Mutating a minibinder against dTDP-4-dehydrorhamnose 3,5-epimerase

The starting design is a 79-residue minibinder that lays its second strand along an alphaproteobacterial dTDP-4-dehydrorhamnose 3,5-epimerase. Everything described here, structures and outcomes alike, comes from computer prediction and may not reflect real binding.

Target: MQDNQSFSVHAGTVRGLHFQLEPFAQAKLVRVLAGSILDVAVDLRRSSPTYLRHVAVRLDAQKGEQLYVPTGFAHGFCTLEPNTMAAYKVSAYYSREHDRSLAWNDPEIGVKWTVDLDAAVLSDKDRAAPNVKDIGPVFA

Starting design: EDLVLEIDLTEEIDPGDYEEMKKVIEKKAEEYLKERGENPEMLFIIKHDKKYGDKIWKAGWEIIREAMREIKRRKKEAQ

Co-folded model of the target and the binder:
């Protein structure tokens, strides 16, 4: 198990959506140590009755809230205020060869990010991520 | 409808009592699965008193995994 932290200076910073393929699939526990995020998870389990549905949950450092995300979900977040620190535990170590991305703004999934989409800040990798139609089945 | 199970630990349960916390999680997850059918691994949002955040952070991962294993075990035995 691995503990990680992510610090973002700017509100509207989007990280994700990320997952790792088997056998390095990750479950996660997420909380906010400073600031707030919109935390997003997308069900990528093809046999699930909720396949391709998502949740978007506000997590705030001033509230006692932690989100558990099982394996088989793509995960990401958007910071809602400046100087936001998110913390998360993962069930498997990072594996570059198994690391995959899903477009944060995939129209089939339809995540409603609460920030101005034109002002969102993303890495080049996350900005270039494929839509779900282009990645095929990734979990059973 | 909802993909997220809410587990509220802000009531009279002491989150330092590992067994009580585990039982609350197990009960809530079983009730949810009865209503939703066969979807045993779900998203959880754990709500707690802010002052217990570090304690839940340290123990919560293991408690969640143990609760999910127990629920799977109970379903298998009920066959």

Binder Phe44, Ile46 and His48 make backbone hydrogen bonds with target Tyr68, Gln66 and Gly64, respectively. On one side of this pairing, binder Leu3, Val4 and Leu43 cover a patch around target Val55. On the other, the binder's second helix sets Trp57 and Trp61 against the surface around target Leu29 and Lys89, while its Asp54 forms a salt bridge with target Arg31. This design is the first running best, and each variant is made from and compared with the running best.

1. L43V and I64L alter a residue lying against target Ala41, Val55, Val69, Pro70 and Phe73, and another on target Tyr68. Predicted binding is essentially unchanged, so neither is kept. Binder Val43 reaches target Val55, Leu67 and Phe73, and binder Leu64 stays on target Tyr68. Both sites seem to accept a similar aliphatic side chain.

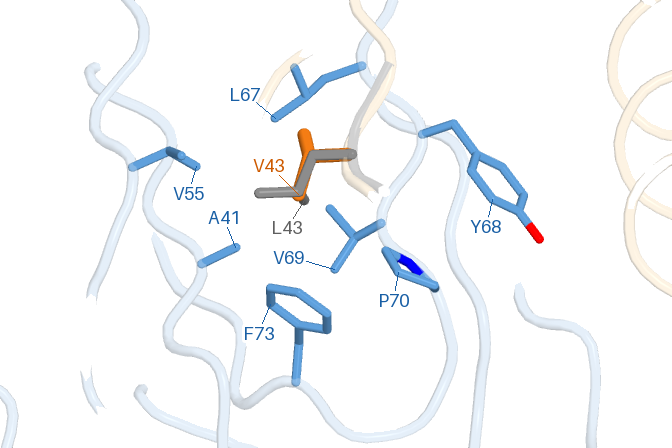
L43V near target Val55, Leu67 and Phe73, with the old side chain gray, the new one orange and target residues blue. The close-ups each come from a single predicted structure, whose polar contacts are dashed; the text goes by what most predictions agree on, which may be fewer bonds.

2. L3I changes the leucine resting on target Thr50, Arg53, His54 and Val55, and D54Y replaces the partner of target Arg31. The variant is a far poorer predicted binder, with no reliable placement on the target. Tyrosine cannot form the salt bridge, though isoleucine's different branching could also contribute.

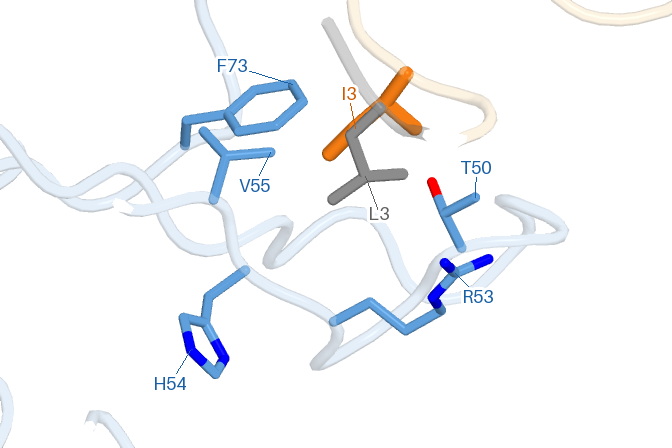
L3I beside target Thr50, Arg53, His54 and Val55.

3. L3F puts a ring at that same leucine site, and I56A trims a residue that only grazes target Gln66. The pair underperforms in silico. Binder Phe3 keeps the leucine's neighbors, but binder Gly53 loses its backbone hydrogen bond to target Gln66, so the cause may lie in the helix.

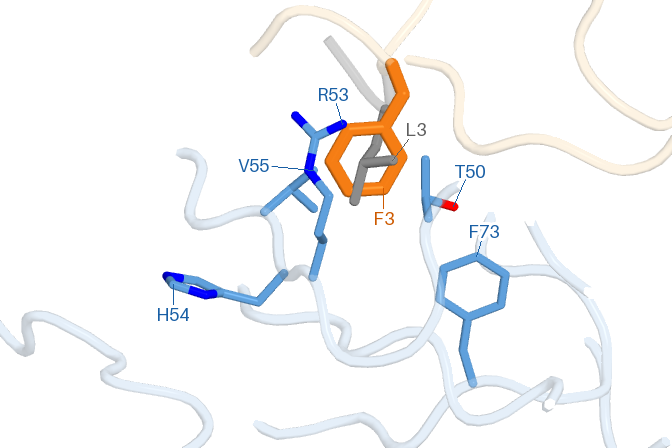
L3F among target Thr50, Arg53, Val55 and Phe73.

4. L43E brings a charge to the residue on target Val55 and Phe73, while F44Y adds a hydroxyl to the ring on target Tyr68. Predicted binding is sharply reduced, and no convincing complex forms. The cost of burying a carboxylate among nonpolar groups is a likely reason, although the tyrosine is not tested alone.

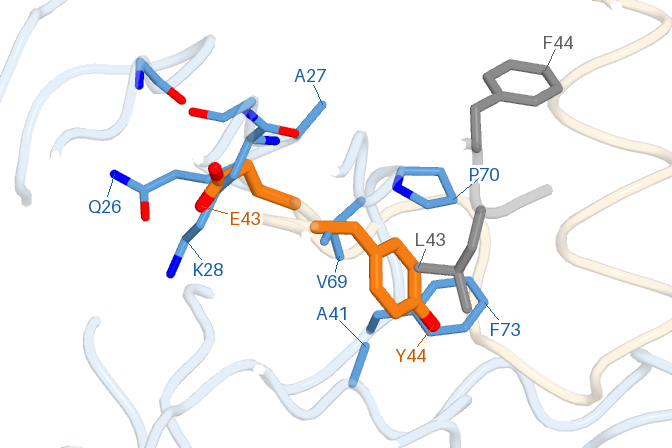
L43E and F44Y laid onto the earlier design's pose, with target Leu29, Val69, Pro70 and Phe73.

5. V4L enlarges a residue on target Val55, and M42V shortens one that skims target Tyr68 and Pro70. This is a better predicted binder and becomes the running best. The mutated residues keep their partners, while binder Leu3 gains target Phe73, binder Glu41 gains target Pro70 and binder Leu43 gains target Leu67. The pair may seat the binder more snugly on the hydrophobic patch.

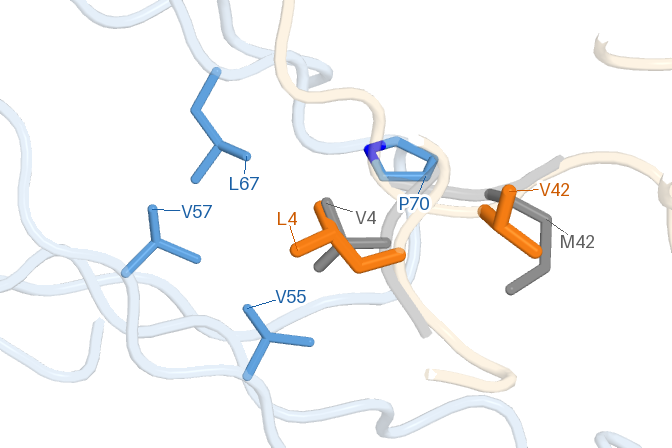
V4L and M42V with target Val55, Val57, Leu67 and Pro70.

6. L3H swaps the leucine spanning target Thr50, Val55 and Phe73, and K47E reverses a charge that lightly brushes target Gly64. The combination is computed to be unfavorable. Binder His3 hydrogen bonds to target Arg53 but leaves target His54, Val55 and Phe73, and binder Leu4 also comes off the valine. The polar bond probably fails to repay the lost packing.

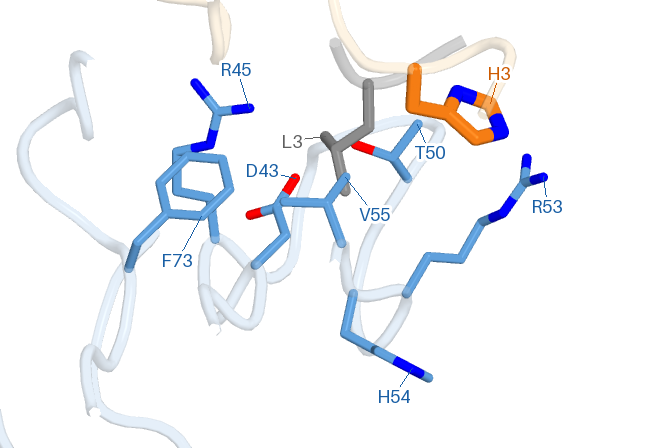
L3H near target Thr50, Arg53, Val55 and Phe73.

7. E38K changes a residue with no lasting target contact, K50L one hydrogen bonded to target Gln62, and G53V one whose backbone bonds to target Gln66. The variant performs about equally in silico and is not kept. Both hydrogen bonds go, but binder Leu50 still touches target Gln62 and binder Val53 meets target Arg31, perhaps an even trade.

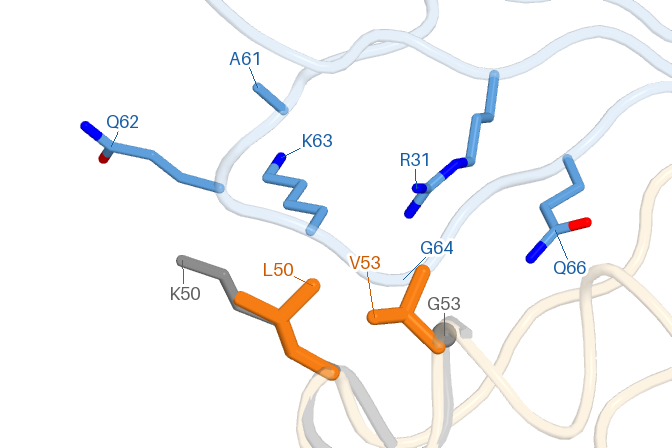
K50L and G53V with target Arg31, Gln62 and Gln66.

8. E41L, H48L and R65Y replace residues touching, in turn, target Arg45 and Pro70, target Gly64 and Gln66, and target Tyr68. Predicted binding is greatly reduced, with no dependable docking. Leucine cannot make the histidine's side-chain hydrogen bond, which is one possible cause among the mutations.

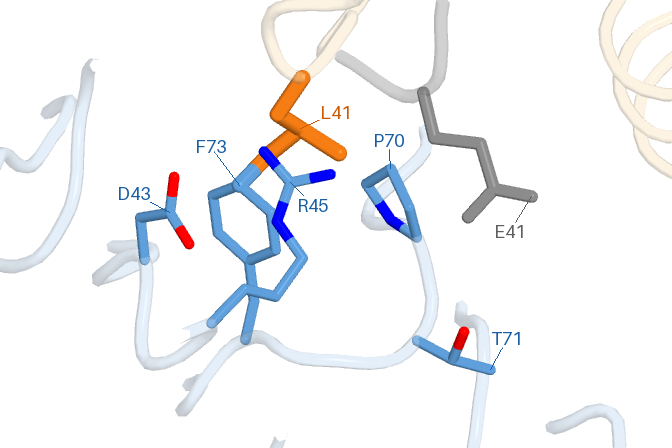
E41L near target Arg45, Pro70 and Phe73.

9. L4I alters the contact with target Val55, E41L the one with target Arg45 and Pro70, and K47R a lysine at the fringe of target Gly64. Predicted binding holds steady, and the running best stays. Binder Ile4 remains on the valine, binder Leu41 moves to target Phe73, and binder Arg47 forms a salt bridge with target Glu65. E41L can evidently be tolerated, which points toward H48L or R65Y in variant 8.

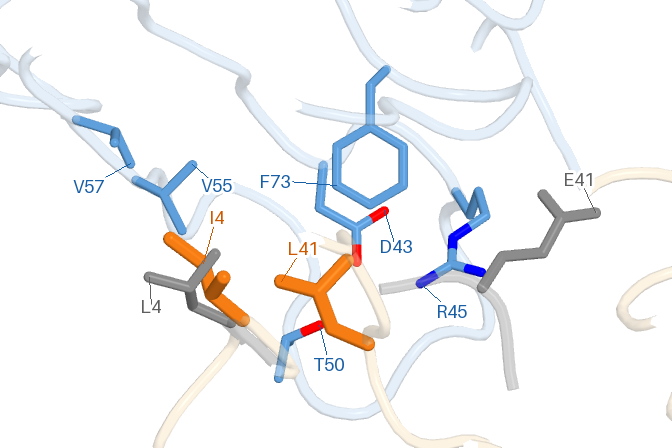
E41L and L4I with target Arg45, Val55 and Phe73, the old binder laid onto the new pose.

10. F44L, I46F and H48Q change the residues whose backbones pair with target Tyr68, Gln66 and Gly64. The variant underperforms badly in silico. Positions 44 and 46 keep their pairing, but binder Gln48 retains just a hydrogen bond to the backbone of target Gly64, giving up the histidine's packing and its hold on target Gln66. That end of the strand may have loosened.

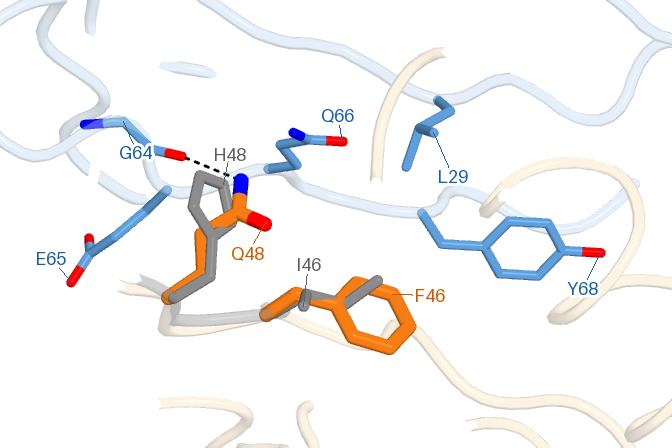
H48Q and I46F with target Leu29, Gly64, Gln66 and Tyr68.

11. F44W and I46L change the partners of target Tyr68 and Gln66, and I45F enlarges a residue loosely adjoining target Val57, Leu59 and Leu67. The set is computed to be strongly unfavorable, and the binder finds no well-defined position. The larger rings may obstruct strand pairing.

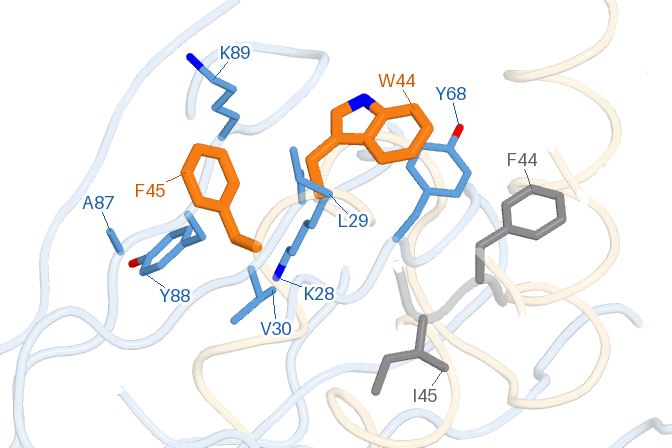
I45F and F44W laid onto the earlier design's pose, with target Leu29, Tyr68 and Lys89.

12. D2R reverses the charge paired with target Arg53, E41F replaces the contact with target Arg45 and Pro70, and F44N removes the ring on target Tyr68. The result is a much poorer predicted binder. Binder Arg2 has no stable partner, binder Phe41 hardly reaches target Pro70, and binder Asn44 touches target Leu67 without pairing to the tyrosine. The lost salt bridge and strand pairing probably both matter.

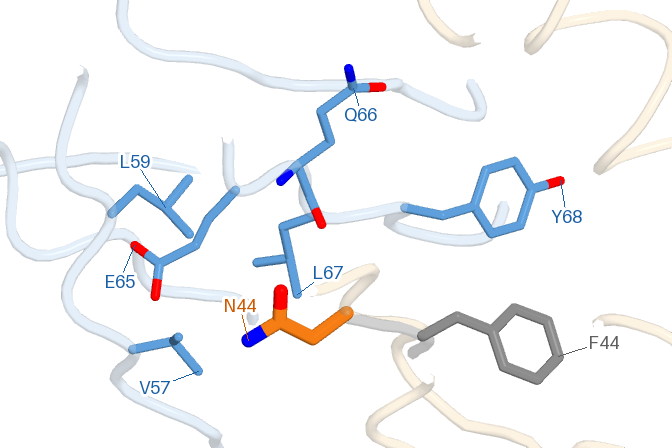
F44N near target Gln66, Leu67 and Tyr68.

13. L3P and L43R replace the leucines that share target Val55 and Phe73, and I56V shortens a residue on target Gln66. Predicted binding is heavily reduced. Binder Val56 keeps its contact, but binder Pro3 almost leaves the surface, and binder Arg43, though hydrogen bonded to target Thr50, loses target Ala41, Leu67 and Val69. Poorer coverage of the hydrophobic patch is the likely cost.

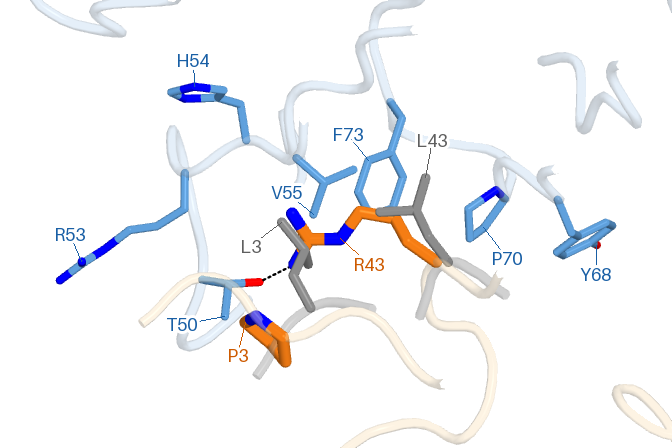
L43R and L3P with target Thr50, Val55, Pro70 and Phe73.

14. E41R places a positive charge at the contact with target Arg45, L43H changes the leucine on target Val55 and Phe73, and D54G deletes the side chain paired with target Arg31. The variant falls far behind in silico and has no trustworthy binding mode. Charge repulsion, a buried polar ring and the missing salt bridge are all plausible causes.

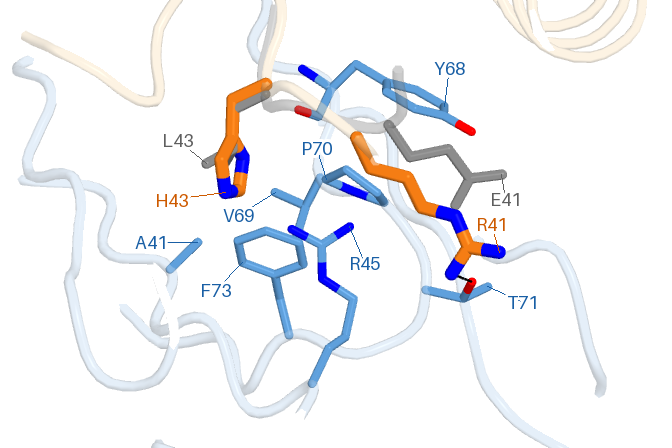
L43H and E41R with target Arg45, Val69, Pro70 and Phe73.

15. F44Q and I56Q put amides where nonpolar side chains meet target Tyr68 and Gln66. This is a far poorer predicted binder, whose placement is uncertain. Every replacement of binder Phe44 so far accompanies a large drop, suggesting that its ring matters, though it never changes alone.

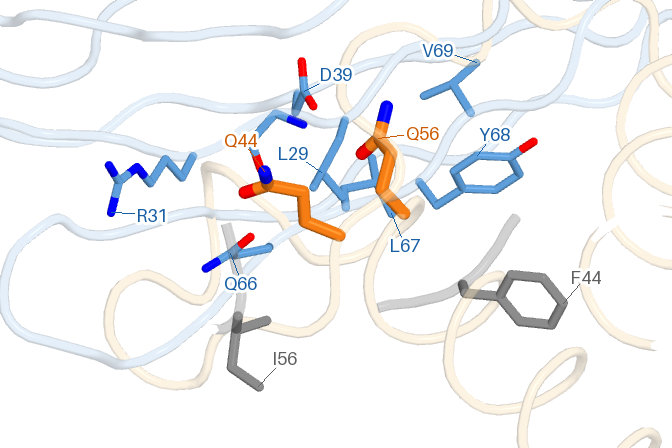
F44Q and I56Q laid onto the earlier design's pose, with target Leu29, Gln66 and Tyr68.

16. D2M and D54Q neutralize the partners of target Arg53 and Arg31, while L43E again charges the residue on target Val55 and Phe73. Together they are computed to be highly unfavorable, yielding no credible complex. The variant presumably pays both for losing salt bridges and for putting an acid on a greasy surface.

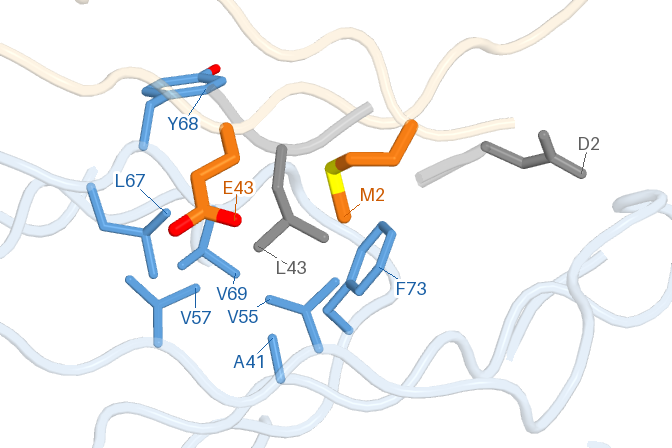
L43E and D2M laid onto the earlier design's pose, with target Ala41, Val55, Leu67 and Phe73.

17. L3Y changes the leucine between target Thr50 and Phe73, I45V shortens a residue loosely near target Val57, and W61G removes the indole lying across target Ala27, Leu29, Tyr68 and Lys89. Predicted binding is reduced. Binder Gly61 keeps only faint contact, which likely explains much of the decline. Binder Tyr3 hydrogen bonds to the backbone of target His54 and binder Val45 settles on target Val57, possibly softening the loss.

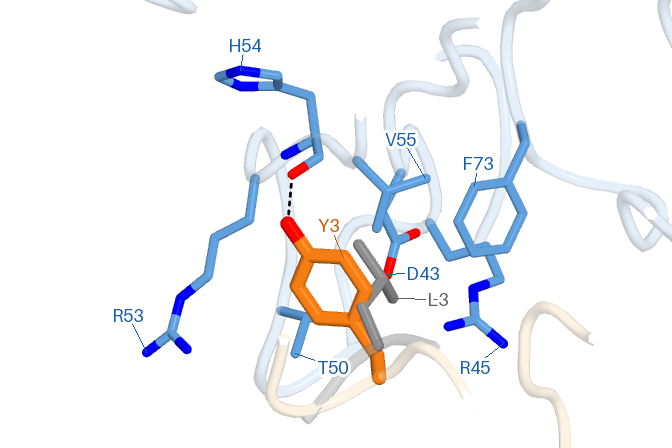
L3Y near target Thr50, His54, Val55 and Phe73.

18. L43Q changes the leucine on target Val55 and Phe73, I46Y the residue paired with target Gln66, and W57Y the indole on target Leu29, Val30, Arg31 and Lys89. The variant underperforms by a wide margin in silico. Binder Tyr57 adds hydrogen bonds to the backbone of target Tyr88 and Lys89, and binder Tyr46 reaches target Leu29, but binder Gln43 loses target Ala41, Leu67 and Val69. As with arginine there, polarity may be the problem.

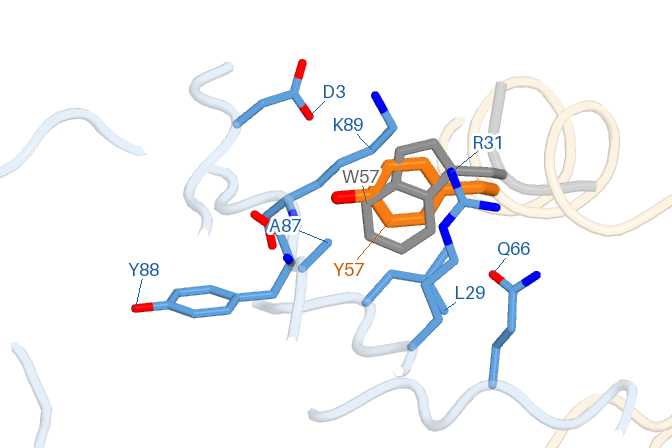
W57Y with target Leu29, Arg31, Tyr88 and Lys89.

19. R36N changes a residue with no regular target contact, N39F one that just grazes target Arg45, and I64L the isoleucine on target Tyr68. Predicted binding is greatly improved, and all are carried forward. Binder Leu64 now also touches target Leu29, and binder Glu1 and Glu41 form salt bridges with target Arg53 and Arg45. Neither binder Asn36 nor Phe39 holds the target, so they may act indirectly. I64L brought no gain alongside L43V in variant 1, so it cannot simply take the credit.

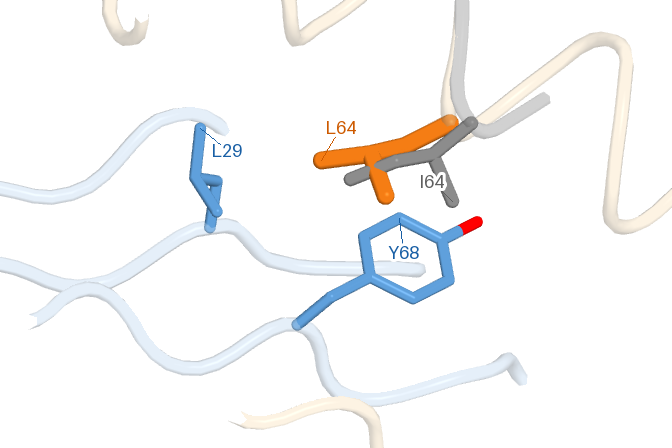
I64L beside target Leu29 and Tyr68.

The overall best is variant 19, which carries V4L, R36N, N39F, M42V and I64L. It is a far better predicted binder than the start, with a confidently modelled interface.

Final design: EDLLLEIDLTEEIDPGDYEEMKKVIEKKAEEYLKENGEFPEVLFIIKHDKKYGDKIWKAGWEILREAMREIKRRKKEAQ

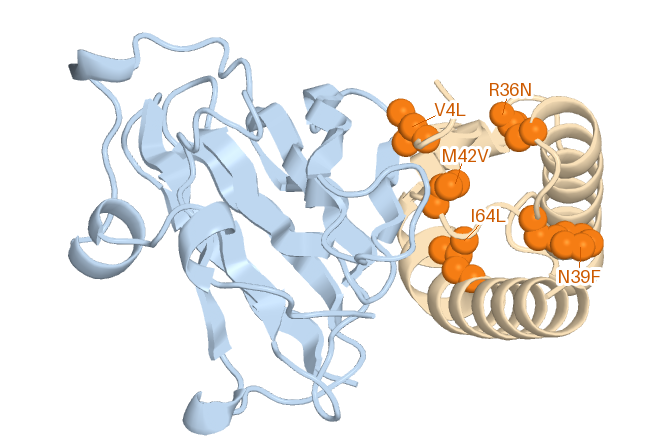
The final complex, with the target pale blue, the binder pale orange and side chains that differ from the start as orange spheres.

The predictions favor a binder that pairs its strand with target Gly64, Gln66 and Tyr68, keeping binder Phe44, Ile46 and His48. The patch around target Val55, Leu67 and Phe73 suits aliphatic side chains: leucine at binder position 3, leucine or isoleucine at 4, and leucine or valine at 43. Across the strand, binder Trp57, Trp61 and Leu64 cover the surface around target Leu29. At the rim, binder acids at positions 1, 2, 41 and 54 meet target Arg53, Arg45 and Arg31, although position 41 can also take leucine.

Since the mutations come in groups, the warnings are inferences. The predictions argue against polar or charged residues at binder position 43, replacing binder Leu3, Phe44 or His48, removing the acid at 54, and stripping away the indole at 61. They favor keeping these central contacts and making changes around their edges.